Scientist: The target is a biotin/lipoyl-containing protein from an unclassified Synechococcus.

Target sequence: MATFEIFMPALSSTMTEGKIVEWLKQPGDRVERGESVLVVESDKADMDVESFEAGFLGAVLLPAGGTAPVGETIGLVVQTQAEVLELQAKGPTSAPPATPAPIATPTPAPVATPAPVSSNRVVASPRARKLAQQLGVKLEGLMGSGPHGRLVAADVEKAAG

Starting binder: SLPEMAEMFMAEMREEAEKSMRKMRAAKSIREKRRIKREFMKSAGDNFAEETASYSDGRQMEMARLIKAGMMEIQLAMNEILLKAILAAQ

The two are predicted to dock like this:
Amino acid sequence: MATFEIFMPALSSTMTEGKIVEWLKQPGDRVERGESVLVVESDKADMDVESFEAGFLGAVLLPAGGTAPVGETIGLVVQTQAEVLELQAKGPTSAPPATPAPIATPTPAPVATPAPVSSNRVVASPRARKLAQQLGVKLEGLMGSGPHGRLVAADVEKAAG
Amino acid sequence: SLPEMAEMFMAEMREEAEKSMRKMRAAKSIREKRRIKREFMKSAGDNFAEETASYSDGRQMEMARLIKAGMMEIQLAMNEILLKAILAAQ
Repeated sequence: MATFEIFMPALSSTMTEGKIVEWLKQPGDRVERGESVLVVESDKADMDVESFEAGFLGAVLLPAGGTAPVGETIGLVVQTQAEVLELQAKGPTSAPPATPAPIATPTPAPVATPAPVSSNRVVASPRARKLAQQLGVKLEGLMGSGPHGRLVAADVEKAAG
Repeated sequence: SLPEMAEMFMAEMREEAEKSMRKMRAAKSIREKRRIKREFMKSAGDNFAEETASYSDGRQMEMARLIKAGMMEIQLAMNEILLKAILAAQ
């Protein structure tokens, strides 16, 4: 799998370094070619930085507020969600394993009364819907682990194998 | 050779960039100039993916390395057009 770098761009001919105002994507988010992924500060204006490569934002090497020379690697684009998780476990995010708080949402009974029926009976997060398209997985018939039976990205990944 | 392929790719990208920059200069709004830049970046990424579709991962990543400086120069030129328009509007 190819890993591509996001570089600090030059916004003017006199700029030797830039400052990140904000990231518009989080690690794990899908990135399309030409899509804005962050905002950098120039001398006199903020400017969007577009991704040259498609994939998933795998790592943020320079967080918002950080400064780096033009041409420095500030982020990574990877090709699979598995690579994103690998980078999060080892690299720029040393998520504390002592916080097993995956229970930010209560785990309701799985067969709670759902929202009113619509033509799209499956309730899924935007990330889960994108991943299903990517992997060619049908959302219908999947058991969601989220609130009110909502599908999350992990449920879609399990269905894909 | 891969350096020769990178030079040919960049020659095409510079031609496309010149067309996009002429459109950016002619565009009446900063929003339209930004849209033209985004469309160029998408097209350039699509062309790179097509050019390298049969490459191994290592060869594709080396191609990206070889075109980095040229692509950054194009982005600088487009960013200068945007900056000039932004400053003129203030």

Colleague: All structures and outcomes here come from computed predictions, not from measurements.

Scientist: Assume the binder takes Ala64 to Ser, Leu76 to Phe and Leu82 to Ile. Is binding predicted to drop?

Colleague: Yes, it is predicted to drop. In helix 3, Ser64 still meets target Phe4, Phe76 adds Leu11 to its contacts along the target's Ala10–Ser13 loop, and Ile82 settles against target Met47. But the pose shifts, and binder Glu80 loses its hydrogen bonds to target Ser13, which may outweigh the added packing.

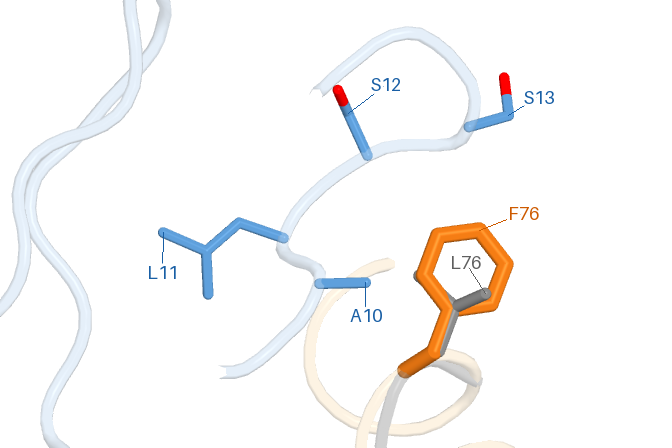
Leu76 to Phe beside target Ala10 to Ser13, with the old side chain gray, the new one orange and target residues blue. These views use one predicted model apiece and draw its polar contacts as dashes; some don't hold up in repeat predictions, and the text doesn't count them.

Scientist: After Arg38 to His, Asp57 to Asn and Lys68 to Tyr, is the binder expected to attach better?

Colleague: No, far less well, with no reliable pose. In the baseline, still the starting design, Arg38 lies against target Glu50, Asp57 hydrogen-bonds to the backbone of target Met1 and Ala2, and Lys68 to that of target Gly71. Any of these could be the costly change.

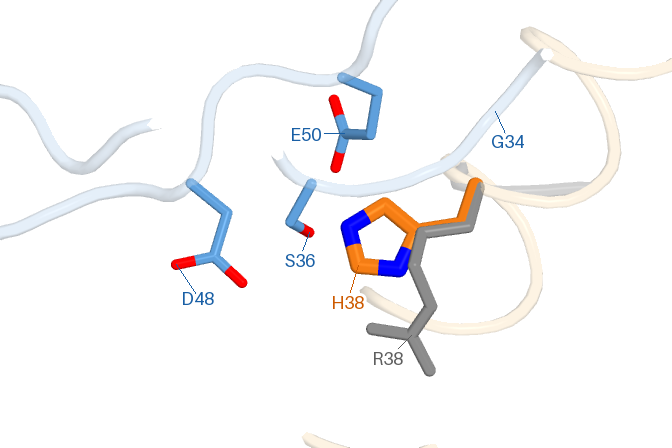
Arg38 to His near target Gly34, Asp48 and Glu50.

Scientist: With Asp46 to Glu and Ala64 to Trp, is the predicted binding stronger or weaker?

Colleague: Weaker. Asp46, in helix 2, has a salt bridge to target Arg33 that the longer Glu fails to keep. Trp64 reaches target Phe52 as well as Phe4, but the pose moves, bringing binder Lys19 near the like-charged target Lys130.

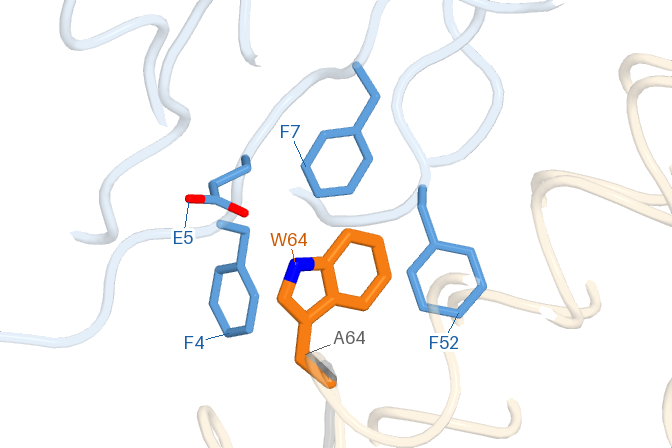
Ala64 to Trp near target Phe4, Phe7 and Phe52.

Scientist: Do Glu16 to Pro and Met78 to Leu hurt predicted binding?

Colleague: No, they help, and this variant becomes the baseline. Neither position, in helices 1 and 3, steadily touches the target before or after. Binder Lys37 gains a hydrogen bond to the backbone of target Asp48, but the contacts don't reveal how these mutations help.

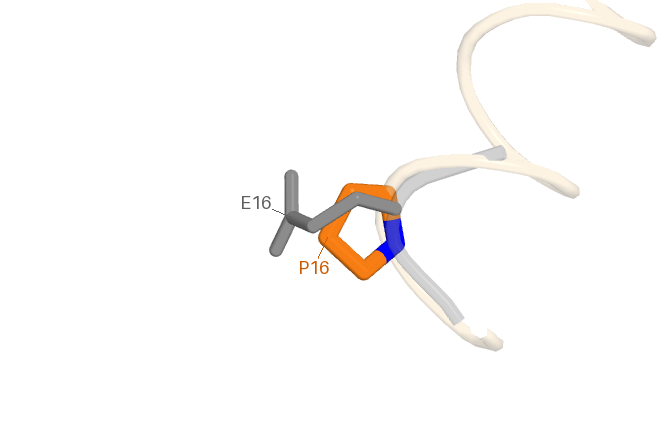
Glu16 to Pro, with no target residue close enough to draw.

Scientist: Would a variant with Tyr55 to Leu, Met61 to Glu and Glu73 to Arg be expected to bind less well than the baseline?

Colleague: No, better, so these carry forward too. Met61, in helix 3, packs against target Ala2, Thr3 and Phe4. Glu61 gives up Phe4 but hydrogen-bonds to the Thr3 backbone, while binder Phe48 picks up Phe4 and binder Phe9 meets target Phe52. A polar group plausibly suits that stretch of backbone, though positions 55 and 73 may contribute without making steady contact.

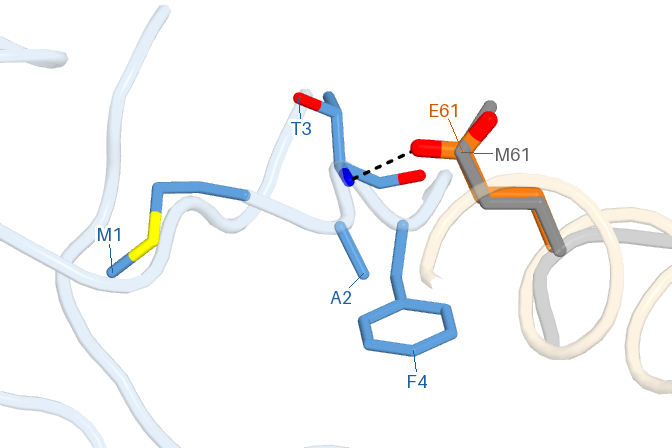
Met61 to Glu beside target Met1, Ala2, Thr3 and Phe4.

Scientist: Up, down or flat: predicted binding after Asp57 to Phe, Glu80 to Gln and Leu83 to Phe?

Colleague: Sharply down. Phe57 cannot keep the hydrogen bond to target Met1, and Gln80 only grazes the loop where Glu80 bonds to target Ser13. Phe83 trades target Lys44 for Ser12 and Ala45. Losing polar anchors at both ends of helix 3 is a likely cause.

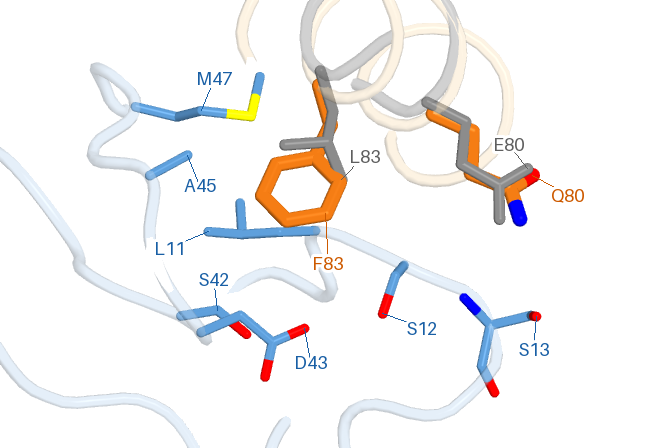
Leu83 to Phe and Glu80 to Gln near target Ser12, Ser13, Ala45 and Met47.

Scientist: Suppose we introduce Ala49 to Glu and Asp57 to Trp. Is binding predicted to fall?

Colleague: Yes, a long way. Ala49, in helix 2, hardly reaches target Arg33, and Glu49 forms a salt bridge with it. However, Trp57 leaves target Met1 and Ala2 for target Phe4 and Gln79, and binder Phe48 loses Phe4. The new bridge apparently cannot make up for that.

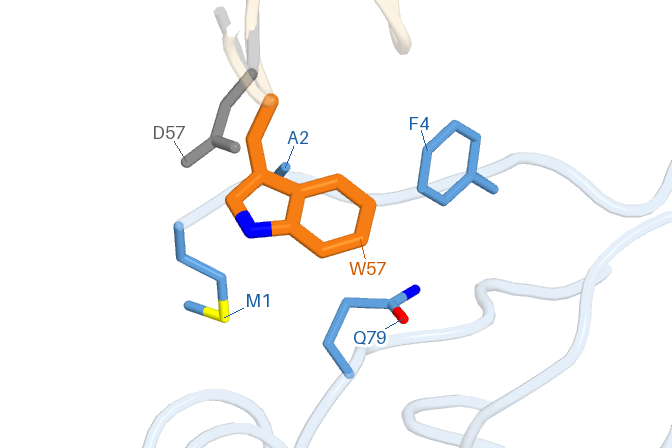
Asp57 to Trp among target Met1, Ala2, Phe4 and Gln79.

Scientist: Does the modelled binder attach better after Ala49 to Ile, Glu50 to Val and Leu83 to Tyr?

Colleague: No, much less well. Ile49 rests against target Arg33, and binder position 50 has no steady contact either way. Tyr83 behaves like Phe83, keeping target Met47 but swapping Lys44 for Ser12 and Ala45. A ring may be too bulky there, though neither variant isolates it.

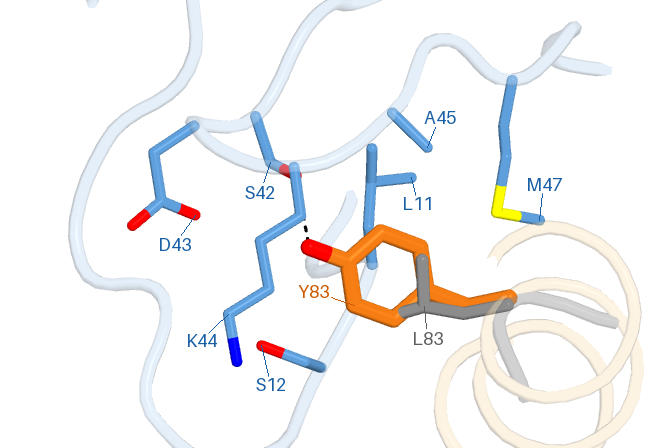
Leu83 to Tyr near target Ser12, Lys44, Ala45 and Met47.

Scientist: Would Arg38 to His, Ala44 to Phe and Asn79 to Gln give a stronger or weaker predicted binder?

Colleague: Much weaker. His38 only brushes target Glu50. Phe44 meets target Phe52 as Ala did, but binder Phe9 and Met41 lose that ring, perhaps through crowding. Gln79, one carbon longer than Asn, loses target Met47 and the hydrogen bond to the target's Ala10 backbone.

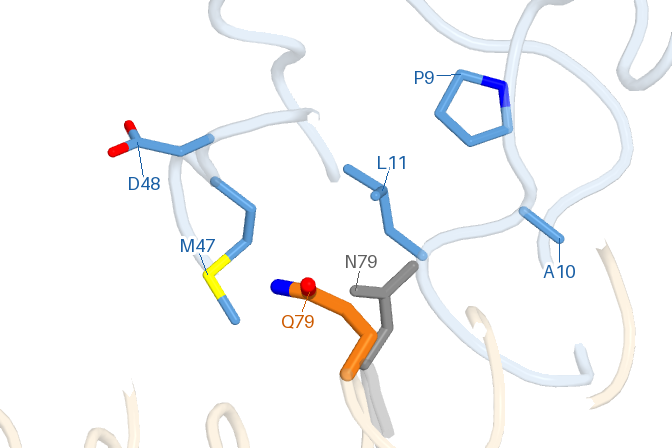
Asn79 to Gln near target Ala10, Leu11 and Met47.

Scientist: Is predicted binding hurt by Met5 to Pro, Ala11 to Arg and Met41 to Arg?

Colleague: No, it improves, making this the baseline. Arg41, in helix 2, keeps Met's packing against target Glu50 and Phe52, adds Gly34 and hydrogen-bonds to the Glu50 backbone. A long stem with a hydrogen-bonding tip seems to suit this site. The two helix 1 mutations make no steady contact, but may share the credit.

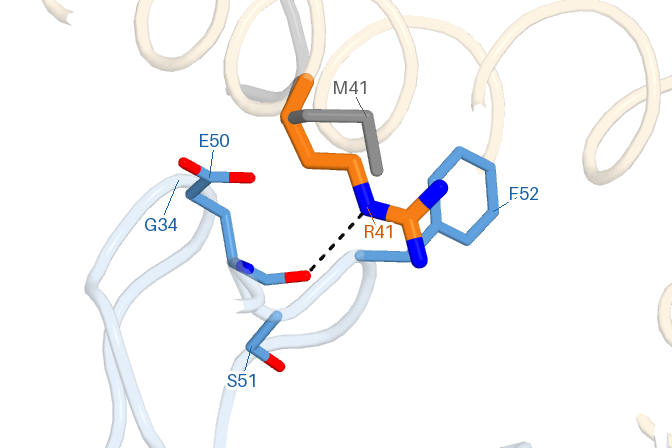
Met41 to Arg beside target Gly34, Glu50, Ser51 and Phe52.

Scientist: With Lys37 to Tyr, Arg41 to His and Ala49 to Asp, should we expect poorer binding than the baseline?

Colleague: Yes, far poorer, and the binder's placement becomes uncertain. Tyr cannot supply Lys37's salt bridge to target Glu50, and His is shorter than Arg41. Together with Asp49, they make helix 2 less positive opposite an acidic target strand, which is probably unfavorable.

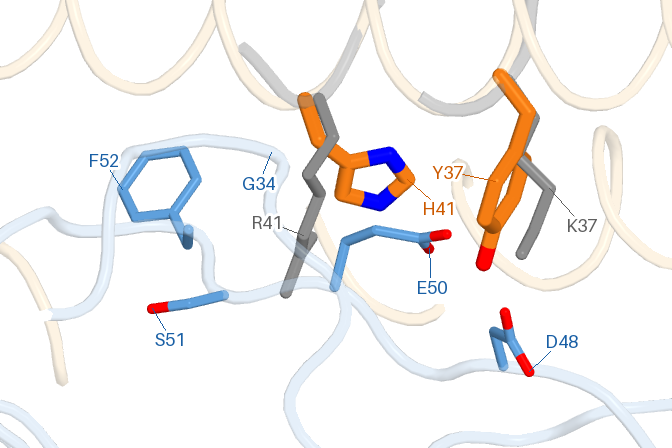
Arg41 to His and Lys37 to Tyr near target Asp48, Glu50 and Phe52.

Scientist: Lys37 to Ile, Ala44 to Leu and Leu76 to Met: up, down or flat in the prediction?

Colleague: Far down, with no trustworthy docking arrangement. Ile37 has no amine to offer target Asp48 or Glu50. Leu44 adds bulk beside target Phe52, and Met76 alters the side chain facing the target's Ala10–Ser13 loop. Their effects can't be separated.

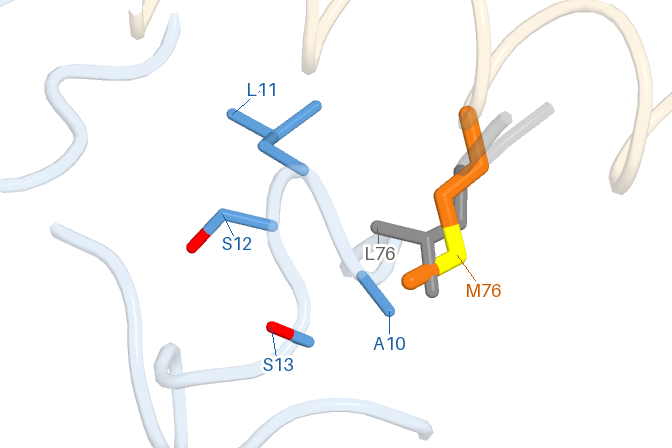
Leu76 to Met beside target Ala10, Leu11, Ser12 and Ser13.

Scientist: Assume Phe48 to Asp, Glu61 to Ser and Glu80 to Ala. Is a drop predicted?

Colleague: Yes, a large one, and no clear pose emerges. Asp48 on the binder puts a charge where a ring spans target Phe4 and Phe52. Ser61 may be too short to reach the target's Thr3 backbone, and Ala80 has no polar group for target Ser13.

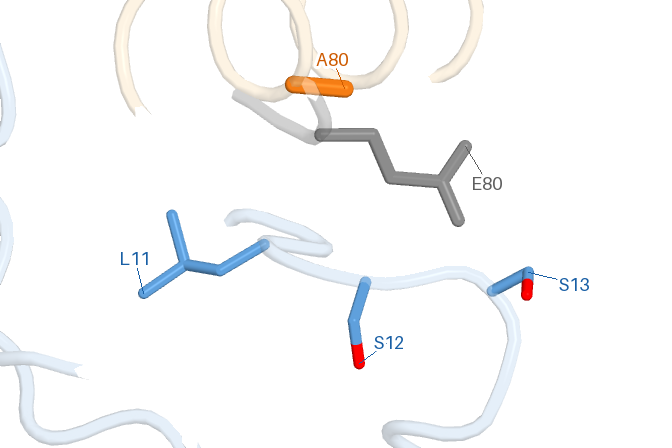
Glu80 to Ala beside target Leu11, Ser12 and Ser13.

Scientist: After Lys37 to Phe, Asp46 to Val and Glu80 to Leu, is attachment predicted to improve?

Colleague: No, it is far worse, and the binder can't be placed with confidence. Hydrophobic side chains replace the charged partners of target Glu50, Arg33 and Ser13, presumably leaving those polar groups unsatisfied.

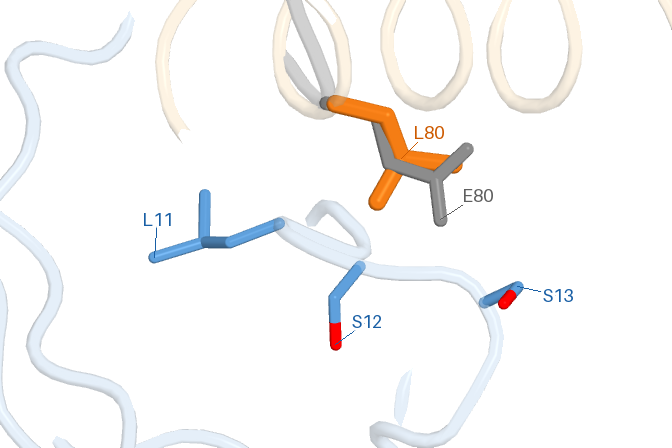
Glu80 to Leu beside target Leu11, Ser12 and Ser13.

Scientist: Stronger or weaker predicted binding with Arg41 to Met, Ala49 to Phe and Lys68 to Arg?

Colleague: Weaker. Phe49 packs against target Arg33, and Arg68 keeps the hydrogen bond to target Gly71 but packs less against it. Returning to Met41 gives up target Gly34 and the bond to the Glu50 backbone, which supports a role for Arg41 without proving it.

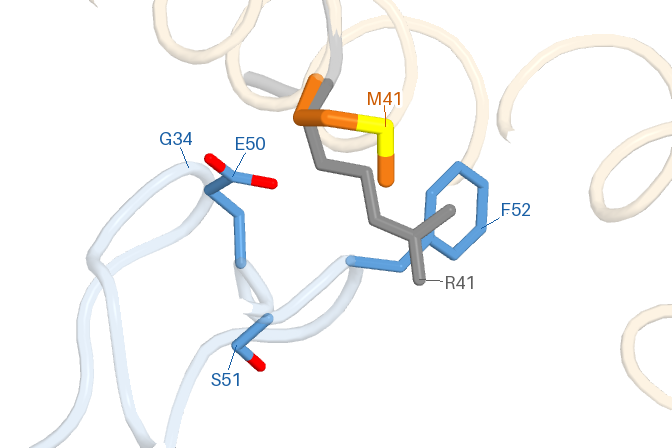
Arg41 to Met beside target Gly34, Glu50 and Phe52.

Scientist: Do Arg38 to Leu, Gln75 to Phe and Leu76 to Met harm the modelled binding?

Colleague: Yes, badly. Leu38 and Met76 keep their predecessors' partners, and Phe75 reaches target Phe52, where Gln only skims target Pro9 and Val49. Yet binder Arg41 loses Phe52, and Lys37 no longer packs against target Glu50. The added ring may disturb helix 2, though the contacts hardly explain so large a fall.

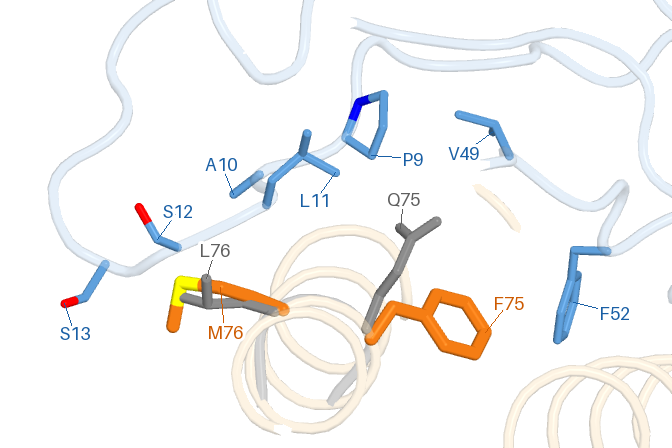
Leu76 to Met and Gln75 to Phe near target Pro9 to Ser13, Val49 and Phe52.

Scientist: Would Arg41 to Tyr, Lys68 to Gln and Glu80 to Gly be expected to bind less well than the baseline?

Colleague: Yes, much less well. Tyr41 retains only packing against target Glu50, Gln68 loses target Gly71, and Gly80 lets go of the target's Ser13 loop. Binder Asn79 also loses its bond to target Ala10, so the hydrogen bonding thins across the interface.

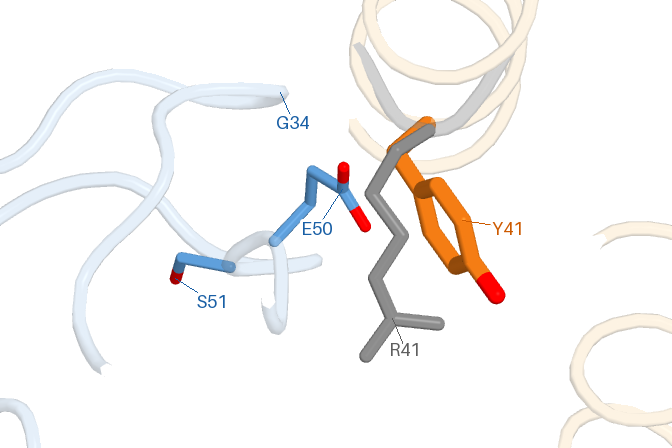
Arg41 to Tyr near target Gly34, Glu50 and Ser51.

Scientist: Which design comes out best overall?

Colleague: The baseline carrying Met5 to Pro, Ala11 to Arg, Glu16 to Pro, Met41 to Arg, Tyr55 to Leu, Met61 to Glu, Glu73 to Arg and Met78 to Leu. It is predicted to bind far better than the start, with a confidently modelled interface.

Final binder: SLPEPAEMFMREMREPAEKSMRKMRAAKSIREKRRIKREFRKSAGDNFAEETASLSDGRQEEMARLIKAGMMRIQLALNEILLKAILAAQ

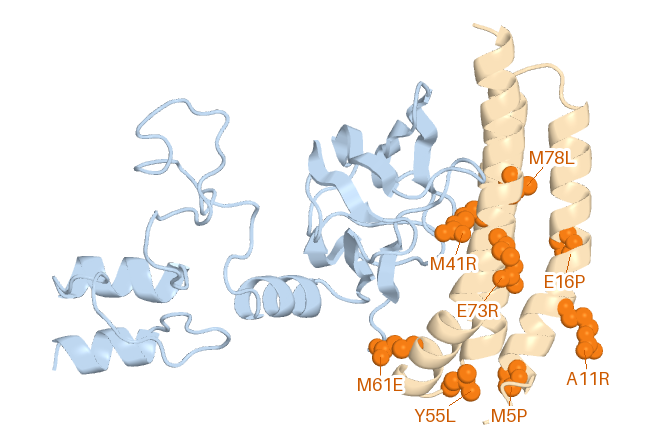
The whole final complex, with the target pale blue, the binder pale orange and side chains that differ from the start as orange spheres.

Scientist: So what does this target want from a binder?

Colleague: The predictions favor a hydrophobic center ringed by polar anchors. Binder Phe48, Ile67 and Met71, with small Ala44 and Ala64, cover target Phe4 and Phe52. On helix 2, they favor long, positive Lys37, Arg38 and Arg41 facing target Glu50, and Asp46 opposite target Arg33. On helix 3, they favor acidic Asp57 and Glu61 along the target's N-terminal backbone, Lys68 at target Gly71, Asn79 and Glu80 bonding to the target's Ala10–Ser13 loop, and leucines at 76 and 83.

They argue against making those anchors hydrophobic, changing their reach or charge, or adding bulk at binder positions 44, 64 and 83 for the sake of extra contacts. Since the mutations always come in groups, each single preference remains an inference.